Designing an antibody against a LuxR family regulator

The target is a LuxR family transcriptional regulator from Gryllotalpicola, possibly just one domain of it.

Target sequence: MPEPHDDYDLTGRELQILGLLAHGLTAAAIGRYLRISDRTVRKHLENSYRKLHCSDRLVAVDRARAAGLLPKLPIVPPSAEARES

The site combines helical surfaces with loops toward both ends of the chain, offering hydrophobic and charged side chains. The binder is an antibody Fv with heavy and light chains.

Starting design: VH: DVQLQESGPSLVKPSQTLSLTCSVTGDTDLPFFLSWIRKFPGNRLEYMGYVFFTLTTYYNPSLKSRISITRDTSKNQYYLDLNSVTTEDTATYYCANANFNYWGQGTLVTVSA VL: DIVLTQSPATLSVTPGNSVSLSCRASQSGDLTIHWYQQKSHESPRLLIKANSRRVSGIPSRFSGSGSGTDFTLSINSVETEDFGMYFCQQFDGLPFTFGGGTKLEIK

Predicted complex (target, then binder):
């Protein structure tokens, strides 16, 4: 097995949320999209920032991209808007 | 640990549709996005496209009229369809996760009459 | 598309010696380059991500460097298991693109 790596130990859910954040979604929109509460999204982000050693979303996204954890993806309207119910 | 495995026919006739499945097994969350990559004879690699966990797709413009990448949300399986194949589509096809740190073993698809 | 040009196409080396593999990009900028090893009949194995970050489990004899348009994979004291193909890949612009590869072979 590979040795432990400093992918900052981000979970798959944390990477999903960071990826959506990088595409400009608010925590509320991310929560609606993932069908979890806004509070849960913010908790995942807090954990991600701690793991990335930062407190700012722009720094978090930049650091994750610099580490090769987030590729550049086209900005895409999230289908969460289609689920407004 | 996440494991990826490609499956599908190894021989396809020209003008038919090449259809492959990537099965994702192992622990934890669905991949952020799932990519298809192919390797031609002569060791040239080509990125084909991805499907994002929101079902949004990207296709390499070189393939966009022929390619479809989809996901079965209930089975943790991903599909590649490549229409109207020619012998130039003979290659080993791989699926890979978002960070490209997990790749399937690859499946050789030969296109010939 | 961002074109990655790898050189040399083939590099012959006696085990124990050190080598450097080159990857040059057609566009300048803050590119994110990944390096892969692919041995016969195997899938690509990610060695280095983001220009210089070695993946866990990859031996320390592998290192990556470079910026701008010029990127290098270095292998200190090549071992017999290191022979095979090496590819660079850019992870910044769609479509993601790969270099043409360098074959590392025994001299």
């Amino acid at each position: 097995m590979p040795e432990p790596h400093d992918d900052y130990d981000l979970t798959g859910r944390e990477l999903q949320i960071l990826g959506l954040l990088a595409h400009g979604l608010t925590a509320a929109a991310i929560g609606r999209y993932l069908r979890i509460s806004d509070r849960t999204v913010r908790k995942h982000l807090e954990n991600s920032y701690r793991k990335l050693h930062c407190s700012d979303r722009l720094v978090a996204v930049d650091r994750a991209r610099a580490a090769g954890l987030l590729p550049k993806l086209p900005i895409v309207p999230p289908s969460a808007e289609a689920r407004e119910s | 640990d996440v494991q990826l495995q490609e499956s599908g026919p190894s021989l396809v006739k020209p003008s038919q549709t090449l259809s492959l499945t990537c099965s994702v097994t192992g622990d934890t969350d669905l991949p952020f996005f799932l990519s298809w990559i192919r390797k031609f004879p002569g060791n040239r690699l080509e990125y084909m496209g991805y499907v994002f966990f929101t079902l949004t797709t990207y296709y390499n413009p070189s393939l966009k009229s022929r390619i479809s990448i989809t996901r079965d949300t209930s089975k943790n399986q991903y599909y590649l369809d490549l229409n109207s194949v020619t012998t130039e589509d003979t290659a080993t096809y791989y699926c890979a996760n978002a960070n490209f740190n997990y790749w399937g073993q690859g499946t050789l698809v030969t296109v010939s009459a | 598309d961002i074109v990655l040009t790898q050189s040399p196409a083939t590099l012959s080396v006696t085990p124990g010696n050190s080598v450097s593999l080159s990857c040059r990009a057609s566009q300048s900028g803050d590119l994110t380059i990944h390096w892969y090893q692919q041995k016969s009949h195997e899938s690509p194995r990610l060695l280095i991500k983001a220009n210089s970050r070695r993946v866990s489990g990859i031996p320390s004899r592998f290192s990556g460097s470079g910026s701008g348009t010029d990127f290098t994979l270095s292998i200190n004291s090549v071992e017999t298991e290191d022979f095979g193909m090496y590819f660079c890949q850019q992870f910044d612009g769609l479509p993601f693109t790969f270099g043409g590869g360098t074959k590392l072979e025994i001299k």

Numbering is sequential along each chain. All structures and binding effects are computed rather than measured, so they may be mistaken. Each variant is made from the working design, the best so far, and compared with it.

Variant 1. Problem: What happens when heavy Asn99 to Leu, in CDR-H3, accompanies light Thr32 to Tyr, in CDR-L1? Solution: The variant is expected to be a weaker binder. Asn99 grazes target Gly68 and Leu69, and Thr32 grazes target Arg65. The replacements yield no reliable placement, and neither can be blamed individually.

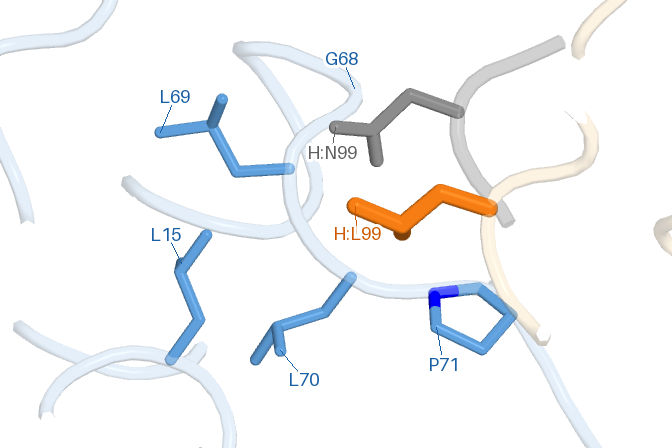
Heavy Asn99 to Leu near target Gly68 and Leu69, with the old side chain gray, the new one orange and target residues blue. Each close-up shows one of several predicted models, with close polar atoms joined by dashes; the discussion ignores those that don't recur across predictions.

Variant 2. Problem: How does light Asp92 to Ala, in CDR-L3, fare? Solution: Predicted binding is about unchanged, and Asp92 stays. Its salt bridge with target Lys72 gives way to a faint touch from alanine, suggesting that this charge pair contributes little.

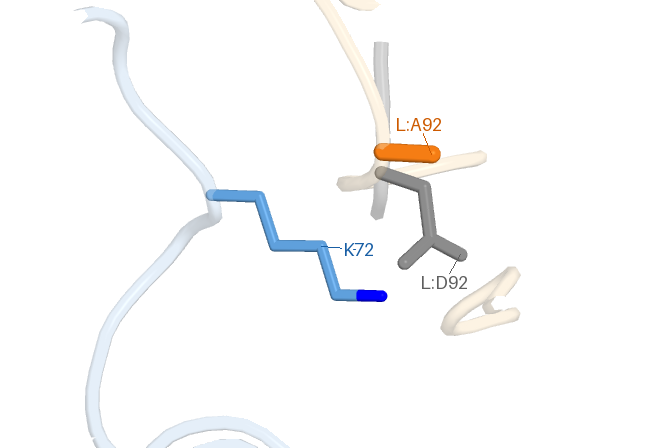
Light Asp92 to Ala beside target Lys72.

Variant 3. Problem: What follows from light Ala50 to Tyr, in CDR-L2? Solution: A weaker binder is expected. Ala50 rests against target Ala67, whereas the tyrosine variant cannot be placed confidently. Contact between such small side chains probably leaves little room for a ring.

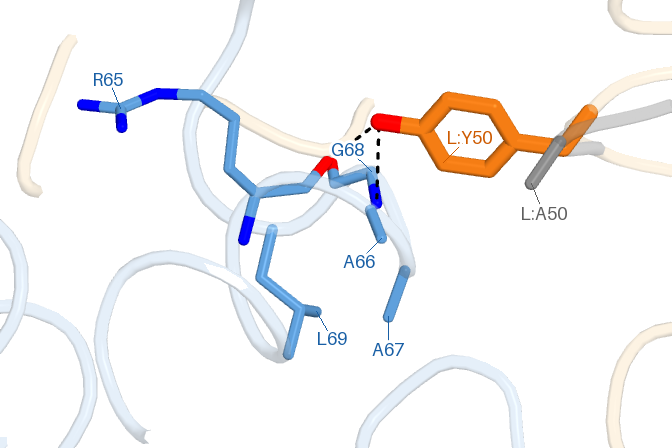
Light Ala50 to Tyr near target Ala66, Ala67 and Gly68.

Variant 4. Problem: What does light Asp92 to Leu do? Solution: This edit is expected to make a weaker binder. Aspartate pairs with target Lys72; leucine leaves the binding arrangement uncertain. Since alanine is tolerated, hydrophobic bulk is a likelier cause than lost charge.

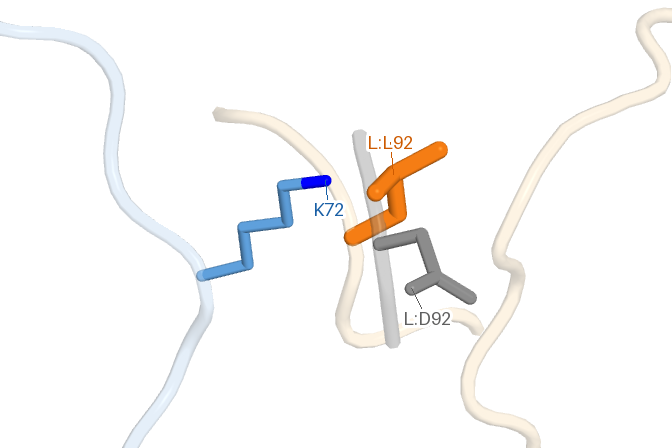
Light Asp92 to Leu beside target Lys72.

Variant 5. Problem: What comes of heavy Thr54 to Asp, in CDR-H2, with light Phe91 to Leu, in CDR-L3? Solution: The expectation is a weaker binder. Thr54 skims target Tyr33 and Ser79, while Phe91 lies against target Pro71. The variant has no dependable placement. Aromatic rings suit proline, so losing one may hurt, but so may the added charge.

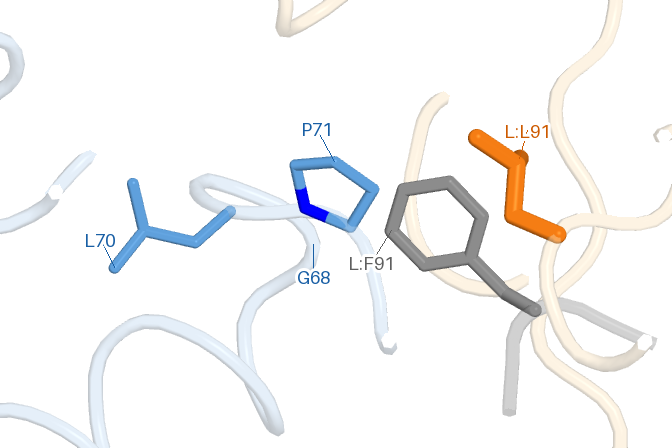
Light Phe91 to Leu near target Gly68, Leu70 and Pro71.

Variant 6. Problem: How does light Arg53 to Tyr, in CDR-L2, compare? Solution: It is expected to be a weaker binder. Arg53 lies against target Asp6 and Ala67, hydrogen-bonds to their backbones and forms a salt bridge with Asp6. Tyrosine's contacts are uncertain, but it lacks the charge and multiple hydrogen-bond donors that probably suit this acidic loop.

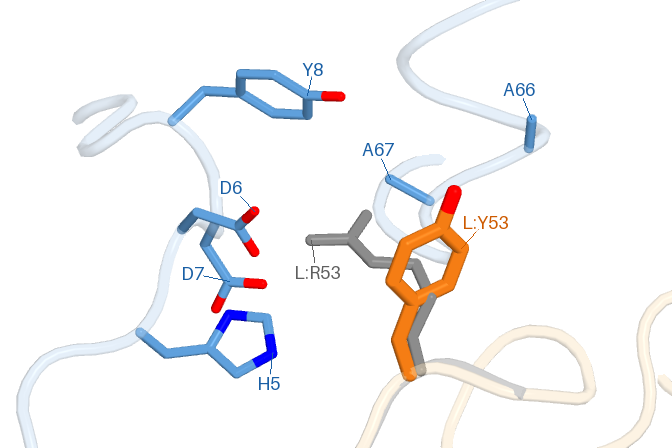
Light Arg53 to Tyr, laid onto the earlier design's pose, near target Asp6, Asp7 and Ala67.

Variant 7. Problem: What is the effect of light Ser56 to Thr, in CDR-L2? Solution: Expected strength hardly moves, so Ser56 remains. Serine brushes target Pro4 and His5, while threonine hydrogen-bonds to target Asp6, including through backbone. Bonds at this edge may simply replace bonds to water.

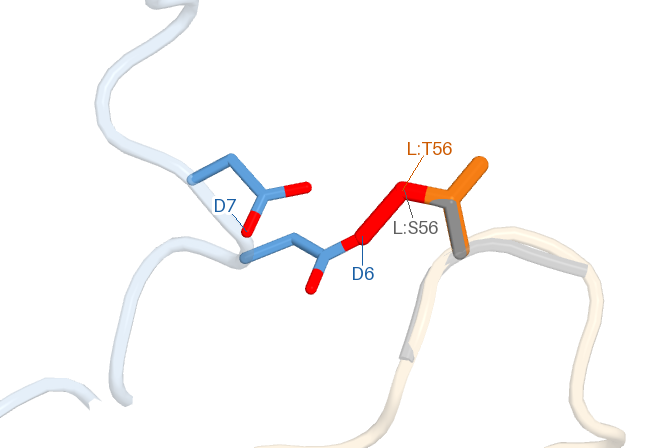
Light Ser56 to Thr near target Asp6 and Asp7, with the old binder laid onto the new pose.

Variant 8. Problem: What about heavy Phe33 to Leu, in CDR-H1, with heavy Phe53 to Leu, in CDR-H2? Solution: The variant is expected to be a stronger binder and becomes the working design. Leu33 only grazes target Pro71 and Leu73, where Phe33 sat closely, while Leu53 retains contact with target Leu20 and Tyr33. The binder shifts: heavy Phe52 meets target Gly19, heavy Thr54 hydrogen-bonds to target Tyr33, and heavy Thr56 reaches target His23. Smaller side chains may let CDR-H2 settle better, though neither edit is tested alone.

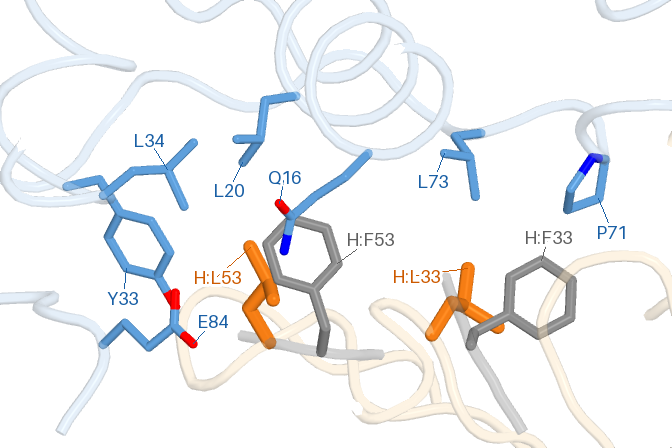
Heavy Phe53 to Leu and Phe33 to Leu near target Leu20, Tyr33, Pro71 and Leu73.

Variant 9. Problem: What results from heavy Tyr50 to Ile, in CDR-H2, plus light Asp92 to Ser? Solution: A much weaker binder is expected. In the working design, Tyr50 leans on target Leu73 and Asp92 merely brushes target Lys72. The variant cannot be positioned reliably. Earlier tolerance of Ala92 makes the lost ring the likelier cause, without proving it.

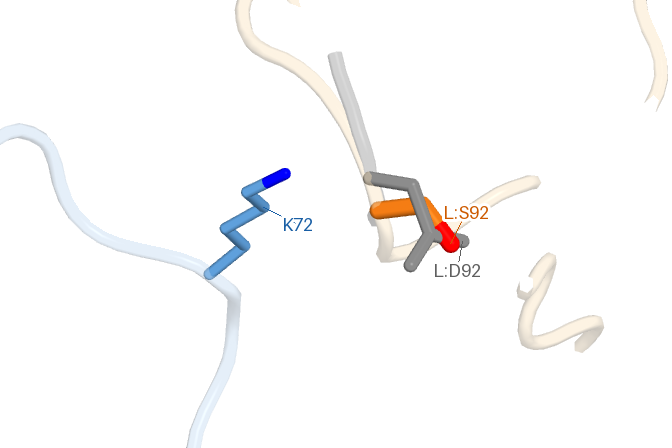
Light Asp92 to Ser, laid onto the earlier design's pose, beside target Lys72.

Variant 10. Problem: How does light Thr32 to Val fare? Solution: This variant is expected to be a stronger binder, and Val32 is carried forward. Threonine grazes target Arg65, whereas valine nestles against it, and light Asp30 gains a backbone hydrogen bond to that arginine. Exchanging a hydroxyl for a methyl preserves shape and may better suit arginine's hydrocarbon stem.

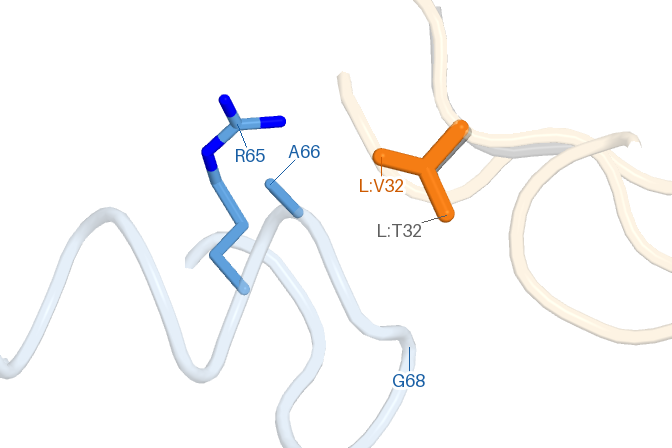
Light Thr32 to Val near target Arg65 and Ala66.

Variant 11. Problem: What happens with heavy Phe32 to Leu, in CDR-H1? Solution: The edit is expected to give a weaker binder. Phenylalanine spans target Leu15, Gln16 and Leu70, while leucine rests on target Gly19 instead. Light Asp30 and Val32 also lose their contacts with target Arg65. The broad ring probably fills this largely hydrophobic patch better.

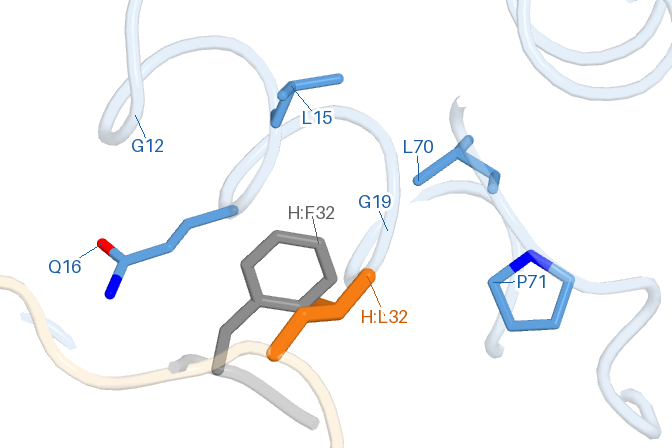
Heavy Phe32 to Leu near target Leu15, Gln16, Gly19 and Leu70.

Variant 12. Problem: What does heavy Asn101 to Ser, in CDR-H3, do? Solution: A stronger binder is expected, and Ser101 joins the working design. Neither residue touches the target consistently, and light Asp30 and Val32 lose their contacts with target Arg65. The contacts do not explain this gain.

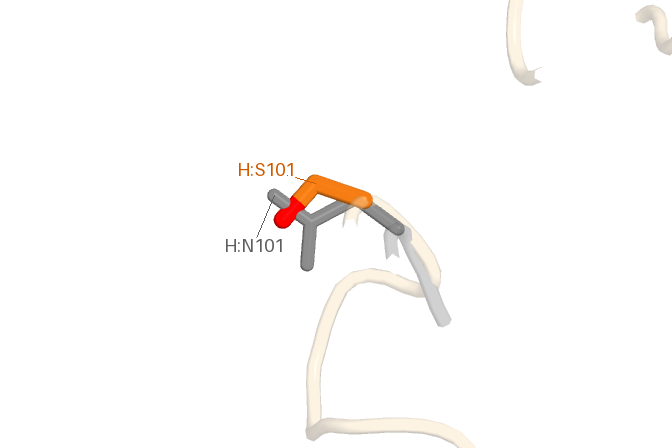
Heavy Asn101 to Ser, with no target residue close enough to draw.

Variant 13. Problem: What if heavy Phe32 to Leu comes with light Phe96 to Met, in CDR-L3? Solution: The variant is expected to be a far weaker binder. Leu32 keeps target Leu15 but gives up Gln16 and Leu70. Met96 contacts target Pro71 as Phe96 does, and light Arg53 gains contact with target Asp6. Poorer filling at heavy position 32 fits variant 11, but the working design has since changed, so methionine's share is unclear.

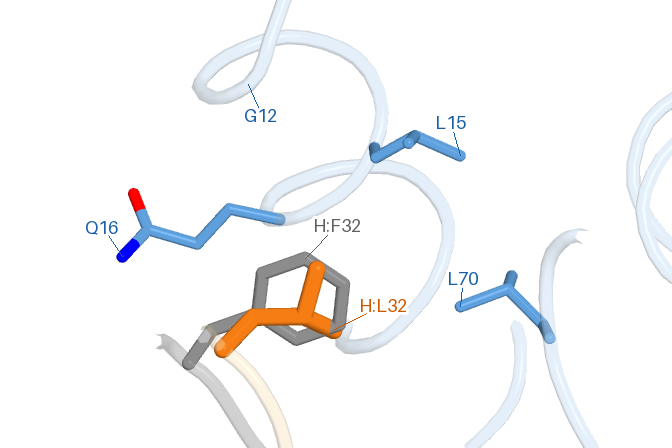
Heavy Phe32 to Leu near target Leu15, Gln16 and Leu70.

Variant 14. Problem: What follows from light Ser52 to Ala, in CDR-L2? Solution: The prediction is essentially level, and Ser52 is retained. Serine skims target Pro4, alanine skims target His5, and light Arg53 trades contact with Pro4 for target Asp6. The hydroxyl seems dispensable here.

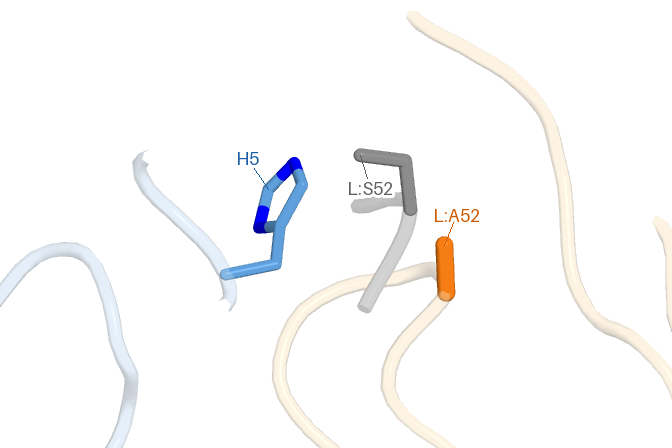
Light Ser52 to Ala beside target His5.

Variant 15. Problem: How do heavy Phe52 to Leu, in CDR-H2, and light Leu94 to Ala, in CDR-L3, fare together? Solution: They are expected to make a weaker binder. Phe52 covers target Gly19, Leu20, His23 and Leu73, but leucine keeps only His23. Ala94 loses Leu94's slight touch on target Lys72. Heavy Phe32, Leu33 and Leu53 lose target Leu15, Pro71 and Tyr33, respectively. New contacts, including a salt bridge from heavy Asp29 to target Arg13, apparently do not compensate. The missing ring is the likelier cause, though it is not isolated.

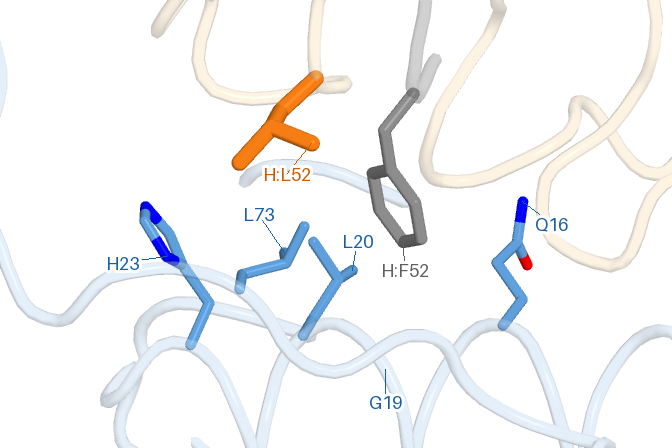
Heavy Phe52 to Leu near target Gly19, Leu20, His23 and Leu73.

The best design is variant 12, which carries heavy Phe33 to Leu, Phe53 to Leu and Asn101 to Ser, plus light Thr32 to Val. It is expected to be a much stronger binder than the starting design, and its interface is modelled confidently.

Final design: VH: DVQLQESGPSLVKPSQTLSLTCSVTGDTDLPFLLSWIRKFPGNRLEYMGYVFLTLTTYYNPSLKSRISITRDTSKNQYYLDLNSVTTEDTATYYCANANFSYWGQGTLVTVSA VL: DIVLTQSPATLSVTPGNSVSLSCRASQSGDLVIHWYQQKSHESPRLLIKANSRRVSGIPSRFSGSGSGTDFTLSINSVETEDFGMYFCQQFDGLPFTFGGGTKLEIK

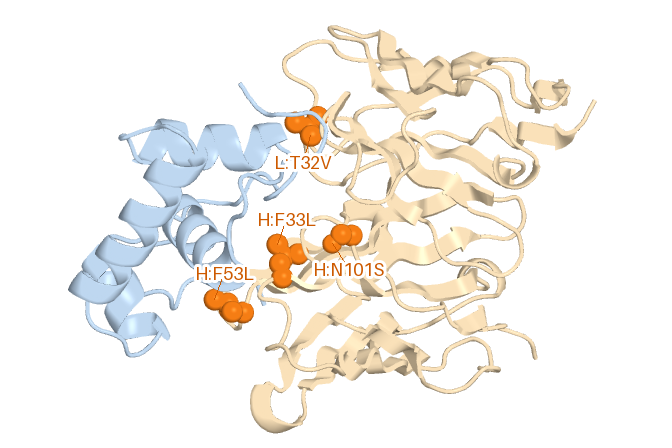
The final complex, with the target pale blue, the binder pale orange and side chains that differ from the start as orange spheres.

For this target, the predictions favor aromatic rings over its hydrophobic surface: heavy Phe32 at target Leu15 and Leu70, heavy Tyr50 and Phe52 around target Leu73, and light Phe91 and Phe96 at target Pro71. Only Phe32 is tested alone. They also favor leucine at heavy positions 33 and 53 as a pair, with heavy Thr54 and Thr56 hydrogen-bonding to target Tyr33 and His23, and serine at heavy position 101 for unexplained reasons.

On the light chain, they favor compact nonpolar residues, Val32 and Ala50, against target Ala66 and Ala67, and positive charge facing the acidic loop, where Arg53 and framework Lys49 pair with target Asp7. They disfavor bulk at light positions 50 and 92, replacing light Arg53 with tyrosine, and shrinking heavy Phe32. An extra hydrogen bond or salt bridge alone does not ensure stronger predicted binding.